Design review of a nanobody against an HdeA/HdeB family protein

Target sequence, an alphaproteobacterial HdeA/HdeB family protein or one domain of it: MHRRLVTAALLPLLLAAPAAAETLANDYPTEARAEYVFTCMTVNGQTQDMLRRCSCSIDTIASILPYDNFVSAETVLRMRIGGGERTALFRGSPTMQAVAADLRRAQAEAEMVCF

Starting nanobody sequence: EVQVVESGGGLVQPGGSLRLSCAASGFNFDEDDYFIGWYRQAPGNQHERVAIINIEGDTKYPDSVKGRFTISRDNAKNTGYLQMNSLKSEDTAVYYCAAFPSVVPGKKYWGQGTQVTVSS

The site was a mostly helical surface of the target, mixing basic residues (Arg80, Arg104, Arg105), acidic ones (Glu109, Glu111) and nonpolar ones (Leu77, Ile81, Ala108, Met112). The binder's CDR1 reached the target's Arg80 and Arg104, CDR2 lay along the stretch from Arg104 to Met112, and CDR3 met Tyr36, Leu77, Ile81, Gln107 and Glu111. The binder's framework also touched the target's C-terminal end.

All structures and binding effects here were computed, not measured, and may be mistaken. Numbering is sequential along each chain rather than by an antibody scheme. Every mutation was made in the binder, and each variant was built from and compared with the best design up to that point, called the working design.

1. Glutamate 31 to tryptophan, isoleucine 55 to glutamate and lysine 107 to leucine: a worse predicted binder. In the starting design, the backbone of Glu31 hydrogen-bonded to target Arg91, Ile55 rested against target Arg104, and Lys107 grazed target Val43. The variant could not be placed reliably on the target, so its contacts offered no explanation.

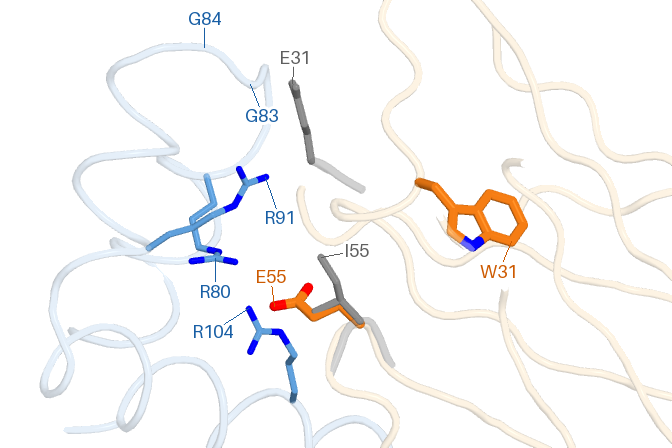
Glutamate 31 to tryptophan and isoleucine 55 to glutamate, overlaid on the earlier pose, with old side chains gray, new ones orange and target residues, including Arg80, Arg91 and Arg104, blue. The close-ups each come from a single predicted structure, whose polar contacts are dashed; only those that persist from model to model count as bonds in the text.

2. Asparagine 54 to tyrosine, lysine 60 to valine and serine 102 to glutamate amounted to a predicted setback. Binder Asn54 had touched target Arg104, Lys60 had formed a salt bridge with target Glu109, and the Ser102 backbone had bonded to target Gln107. Valine cannot keep that salt bridge, but without a dependable pose the cause remained open.

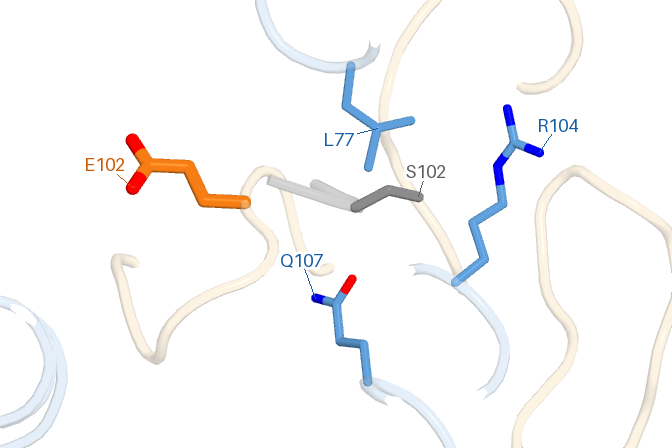
Serine 102 to glutamate, overlaid on the earlier pose, with target Leu77, Arg104 and Gln107.

3. With asparagine 54 to threonine, predicted binding came out far stronger, and this variant became the working design. Both side chains lay against target Arg104. Binder Ile52 gained contact with target Ala108 and Asp58 with target Arg105, while CDR1 lost its hydrogen bonds to target Arg91 and Gly82. The shorter, branched threonine may have let CDR2 settle better against the helix, although its own contact did not explain so large a gain.

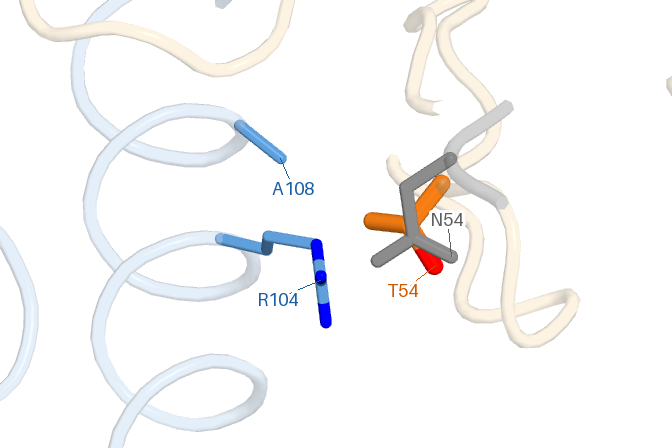
Asparagine 54 to threonine beside target Arg104 and Ala108.

4. The predicted effect of phenylalanine 35 to glutamate, aspartate 58 to threonine and proline 105 to arginine was a large reduction in binding. Binder Glu35 only skimmed target Arg104 and Gln107, where the ring had packed, and Thr58 lacked the aspartate's salt bridge to target Arg105. The new arginine gave up the proline's contacts with target Tyr36 and Cys40, pairing with target Glu74 but also approaching the positive target Arg78. Any of these changes could have contributed.

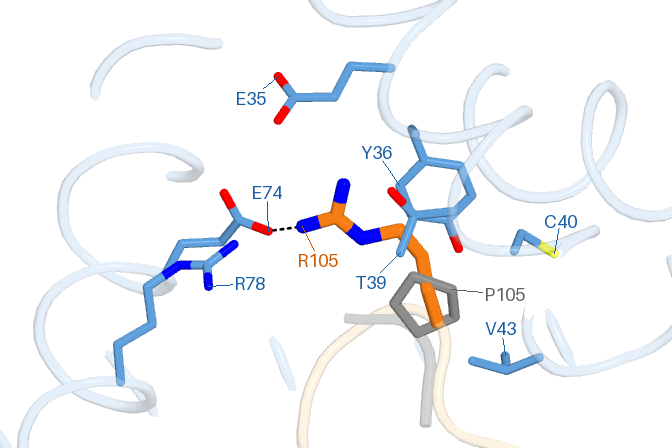
Proline 105 to arginine among target Tyr36, Thr39, Cys40, Glu74 and Arg78.

5. Glutamate 56 to glutamine, aspartate 58 to leucine and serine 102 to aspartate: a much worse binder in the prediction. Binder positions 56 and 58 still touched target Arg104 and Arg105, respectively, but no longer formed salt bridges. The new Asp102 paired with target Arg104, while binder Thr54 and Ile55 lost contact with it. An acid in CDR3 apparently could not stand in for those removed from CDR2.

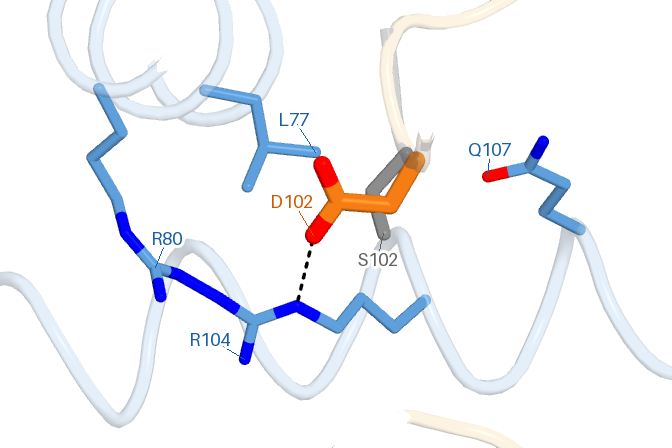
Serine 102 to aspartate with target Leu77, Arg80, Arg104 and Gln107.

6. Serine 102 to phenylalanine, valine 103 to isoleucine and lysine 108 to glutamine added up to a large predicted setback. Binder Phe102 kept the serine's contacts and also reached target Leu103, but Ile103 hardly met target Ile81, and Gln108 lost the salt bridge to target Glu111. The missing charge pair and the added bulk in CDR3 were both plausible causes.

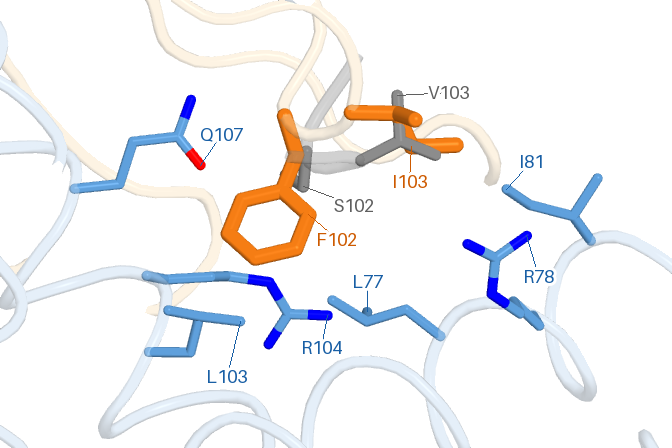
Serine 102 to phenylalanine and valine 103 to isoleucine with target Leu77, Ile81, Leu103 and Gln107.

7. With valine 104 to leucine, computed binding was about equal to that of the working design. Either side chain sat against target Tyr36, Phe70, Leu103 and Gln107. This largely nonpolar patch seemed to accept an extra carbon without rewarding it, and valine was retained.

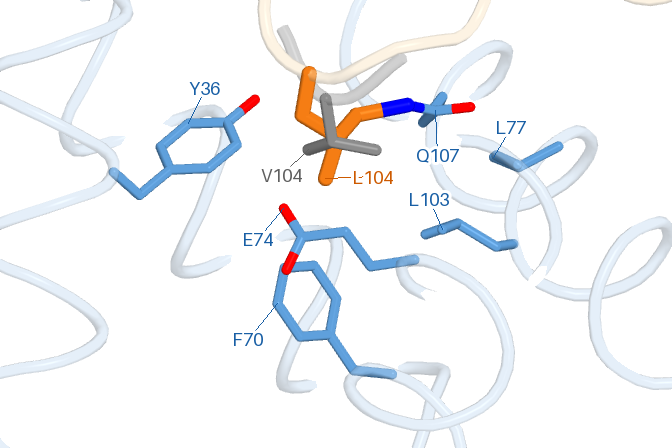
Valine 104 to leucine among target Tyr36, Phe70, Leu103 and Gln107.

8. The modelled effect of glutamate 31 to tyrosine on binding was neutral. The glutamate had only brushed target Ile81, and the tyrosine found no lasting partner, which suggested a position at the edge of the interface. The mutation was not carried forward.

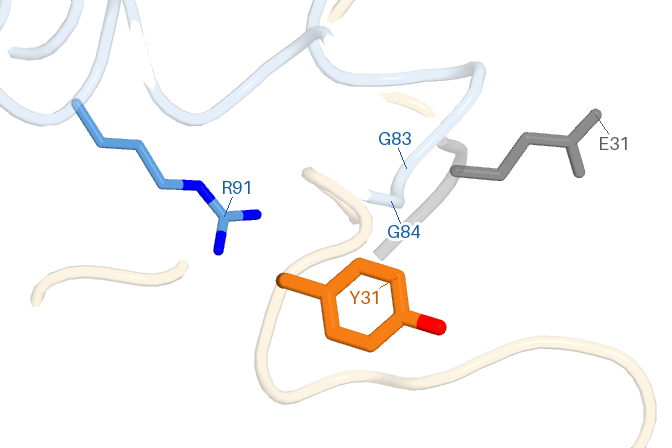
Glutamate 31 to tyrosine near target Gly83, Gly84 and Arg91, with the old binder overlaid on the new pose.

9. Aspartate 30 to tryptophan, lysine 60 to histidine and valine 103 to asparagine: a far worse predicted binder. Binder His60 kept contact with target Met112 but lost target Ala108 and the salt bridge to target Glu109, as might be expected of a shorter, mostly uncharged residue. The polar Asn103 scarcely reached target Ile81, and Trp30 stayed peripheral. The binder also shifted, gaining CDR3 backbone hydrogen bonds but losing the bond from its Tyr39 to target Glu111.

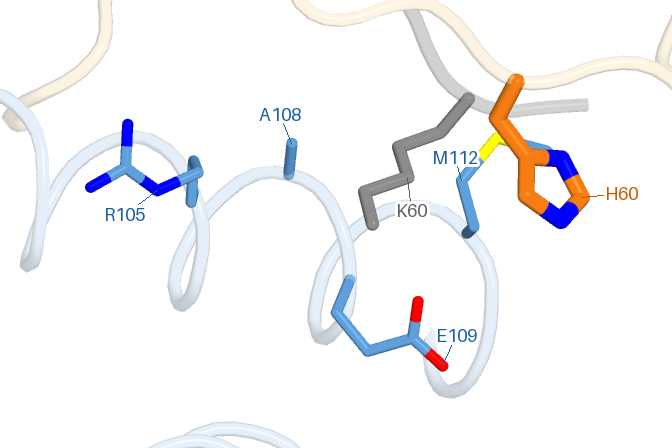
Lysine 60 to histidine with target Arg105, Ala108, Glu109 and Met112.

10. Isoleucine 52 to methionine was a major setback for predicted binding. Both residues lay against target Ala108, Glu111 and Met112, so the contacts did not explain the result. Possibly the branched isoleucine fitted this surface more snugly than the longer, more flexible methionine.

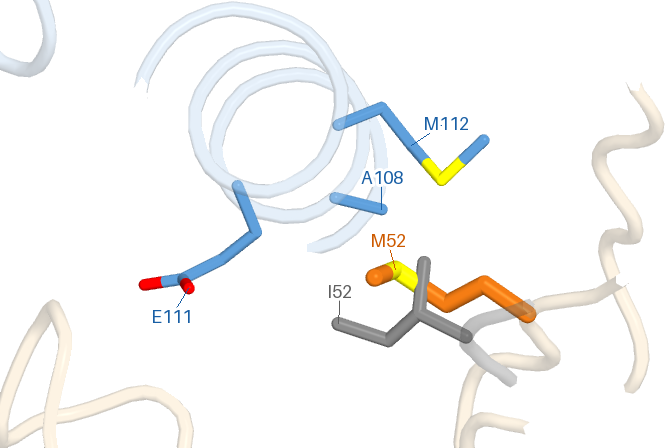
Isoleucine 52 to methionine beside target Ala108, Glu111 and Met112.

11. With asparagine 28 to threonine, phenylalanine 35 to alanine and phenylalanine 100 to leucine, predicted binding came out stronger, and all three joined Thr54 in the working design. Binder position 28 had no stable contact before or after, Ala35 gave up the ring's packing against target Arg104 and Gln107, and Leu100 still touched target Glu111. Elsewhere, the backbone of binder Asp30 bonded to target Arg80, Tyr39 pressed against target Glu111 and Val103 reached target Leu77, although Val104 left target Tyr36. Smaller side chains may have eased the fit, but no single mutation could be credited.

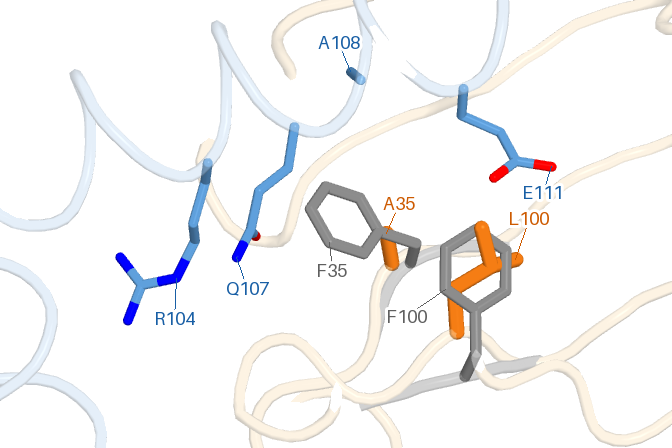
Phenylalanine 35 to alanine and phenylalanine 100 to leucine with target Arg104, Gln107, Ala108 and Glu111.

12. The expected effect of glutamate 56 to aspartate, aspartate 58 to asparagine and leucine 100 to phenylalanine was a reduction in binding. Binder Asp56 kept the salt bridge to target Arg104 but no longer packed against it or target Ala101, and Asn58 lost the salt bridge to target Arg105. The restored Phe100 added contact with target Gln107. A looser CDR2 was one possible cause, and the returning ring was another.

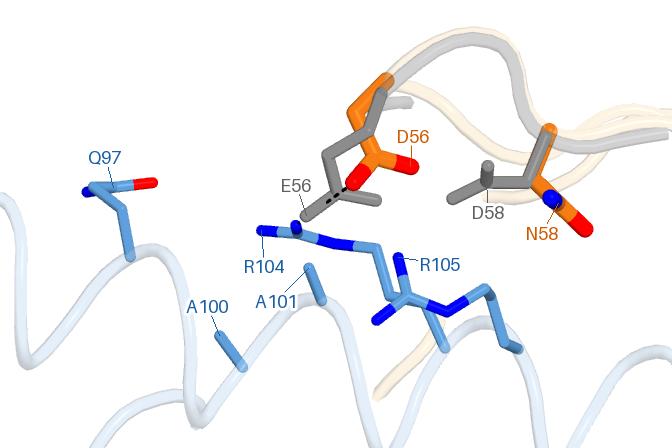
Glutamate 56 to aspartate and aspartate 58 to asparagine with target Ala101, Arg104 and Arg105.

13. Threonine 54 to aspartate, aspartate 58 to serine and lysine 107 to leucine: a much poorer binder, as modelled. Despite its charge, binder Asp54 made only glancing contact with target Arg104 and Arg105. Ser58 lost the salt bridge to target Arg105, while Leu107 touched target Val43 as the lysine had. The result suggested that an acid had to be well placed, and not merely near these arginines.

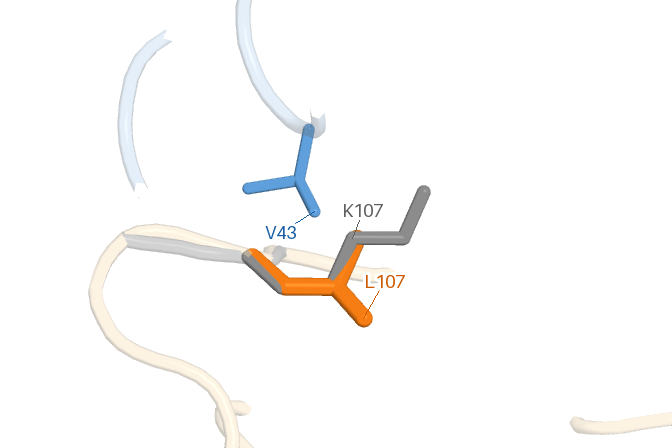
Lysine 107 to leucine beside target Val43.

14. Aspartate 33 to methionine brought a large predicted setback. The aspartate had formed salt bridges with target Arg80 and Arg104, whereas methionine made no consistent contact. Neighbouring binder Tyr34 gained packing against the target, but the Gly106 backbone lost its hydrogen bond to target Asn44. As a lone mutation, this was the clearest evidence for the value of an acid facing the target's arginines.

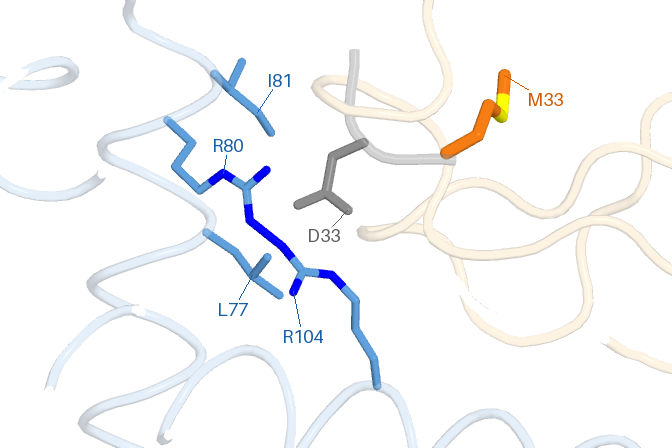
Aspartate 33 to methionine with target Leu77, Arg80, Ile81 and Arg104.

15. With threonine 54 to asparagine, aspartate 58 to asparagine and lysine 107 to leucine, computed binding was far weaker than for the working design. The original residues had contacted target Arg104, Arg105 and Val43, respectively. No trustworthy pose emerged for the variant, so blaming the lost charge at binder position 58, or the reversal at 54, would have been conjecture.

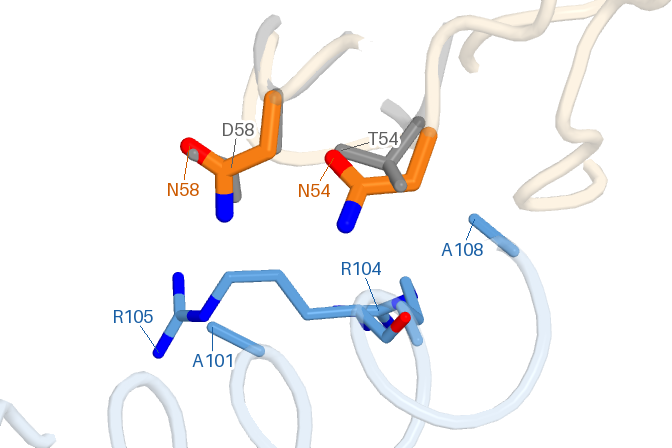
Threonine 54 to asparagine and aspartate 58 to asparagine, overlaid on the earlier pose, with target Arg104 and Arg105.

16. The effect of serine 102 to glycine was a reduction in predicted binding. The backbone hydrogen bond to target Gln107 survived, and binder Pro105 even gained contact with target Thr39 and Cys40. The contacts did not account for the loss, though glycine may have made CDR3 more flexible and costlier to hold in its bound shape.

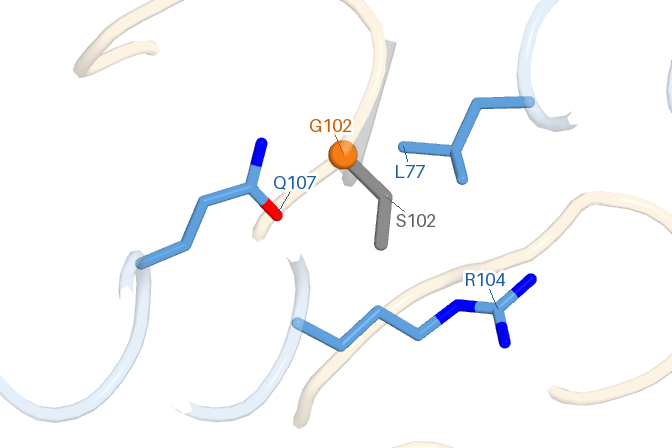
Serine 102 to glycine with target Leu77, Arg104 and Gln107.

17. Glutamate 31 to aspartate, aspartate 58 to arginine and tyrosine 61 to arginine: a far worse binder by prediction. Binder Asp31 gained a salt bridge to target Arg91, Arg58 paired with target Glu109 instead of Arg105, and Arg61 had no regular partner. The pose moved, separating binder Ile52 from target Ala108 and binder Arg49 from target Phe115. The new charge pairs appeared not to repay that disruption.

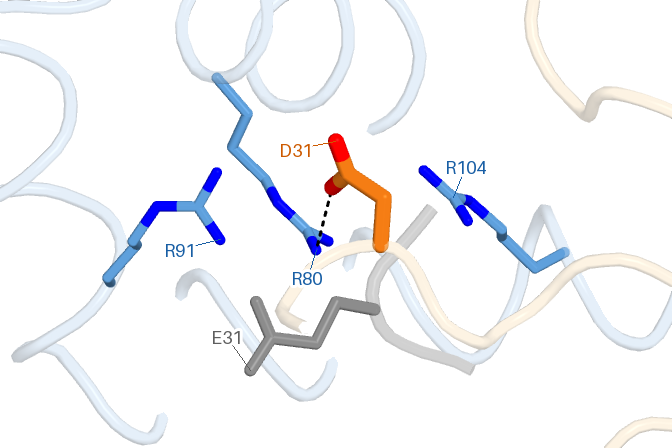
Glutamate 31 to aspartate near target Arg80, Arg91 and Arg104, with the old binder overlaid on the new pose.

18. Aspartate 30 to arginine, lysine 60 to glutamate and valine 104 to glycine together gave a large predicted setback. Binder Arg30 lost the salt bridge and backbone hydrogen bond to target Arg80, and Glu60 put a negative charge beside target Glu109, the lysine's former partner. Gly104 gained a backbone hydrogen bond to target Gln107. The charge reversals were the likeliest cause, though neither was tested alone.

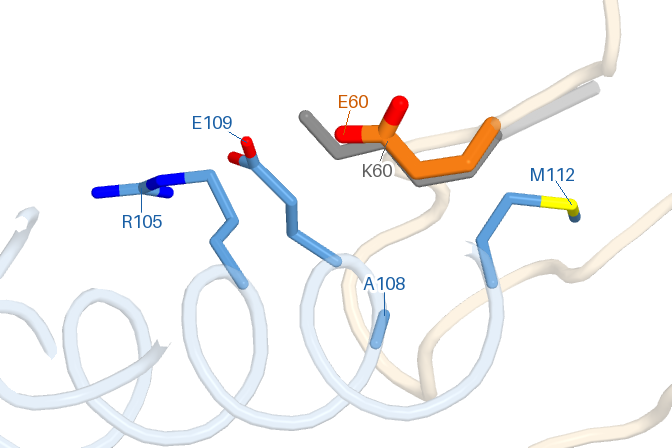
Lysine 60 to glutamate with target Arg105, Ala108, Glu109 and Met112.

19. With aspartate 30 to phenylalanine, threonine 54 to asparagine and valine 104 to isoleucine, predicted binding was about level with the working design, which was kept. Binder Phe30 retained the backbone bond to target Arg80 without the salt bridge, and Ile104, like valine, only grazed target Val43. Asn54 lay against target Arg104 and hydrogen-bonded to its backbone. That bond may have offset the loss of threonine, whose earlier advantage seemed to depend on the surrounding sequence.

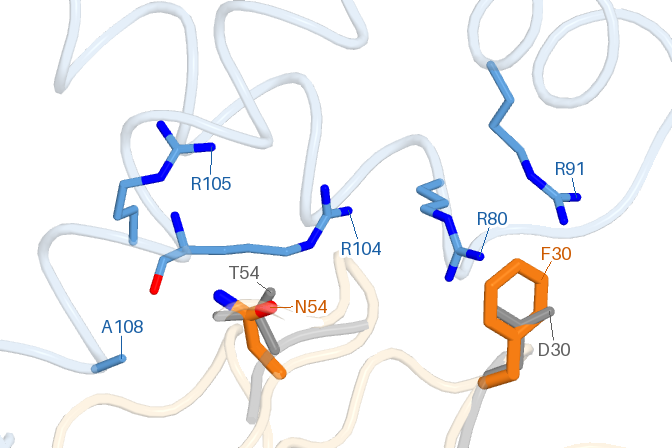
Threonine 54 to asparagine and aspartate 30 to phenylalanine with target Arg80, Arg91, Arg104 and Arg105.

The best design overall was variant 11, carrying asparagine 28 to threonine, phenylalanine 35 to alanine, asparagine 54 to threonine and phenylalanine 100 to leucine. It was predicted to bind far better than the starting nanobody, and its interface was modelled with confidence.

Final sequence: EVQVVESGGGLVQPGGSLRLSCAASGFTFDEDDYAIGWYRQAPGNQHERVAIITIEGDTKYPDSVKGRFTISRDNAKNTGYLQMNSLKSEDTAVYYCAALPSVVPGKKYWGQGTQVTVSS

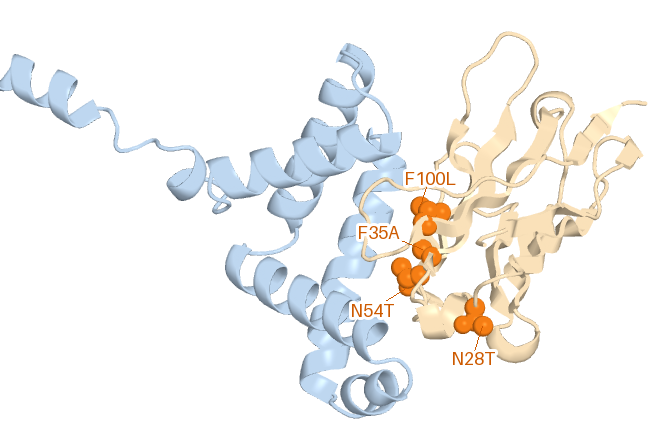
The whole final complex, with the target pale blue, the binder pale orange and the side chains that differ from the start as orange spheres.

Against this target, the predictions favored well-placed complementary charges. Binder Asp33 faced target Arg80 and Arg104, Glu56 faced target Arg104, and Asp58 faced target Arg105, while binder Lys60 and Lys108 answered target Glu109 and Glu111. Every variant that replaced one of these binder residues fared worse, although only Asp33 was changed alone. The acid at binder position 30 appeared more dispensable.

Around those charges, the predictions favored modestly sized side chains in the binder: isoleucine at 52 against target Ala108 and Met112, valine at 103 against target Leu77 and Ile81, and serine at 102, its backbone bonded to target Gln107. Threonine was the best-supported choice at binder position 54, though asparagine kept pace in one combination. Alanine at 35 and leucine at 100 were supported only as a group with threonine at 28. Binder framework residues Tyr39, Arg49 and Pro62 covered target Glu111, Met112 and Phe115 but were never varied, and binder positions 31 and 104 allowed some latitude.

The predictions argued against removing or reversing the core charges, putting methionine at binder position 52 or glycine at 102, and accepting a new salt bridge at the expense of the existing fit along the target's helix from Arg104 to Met112.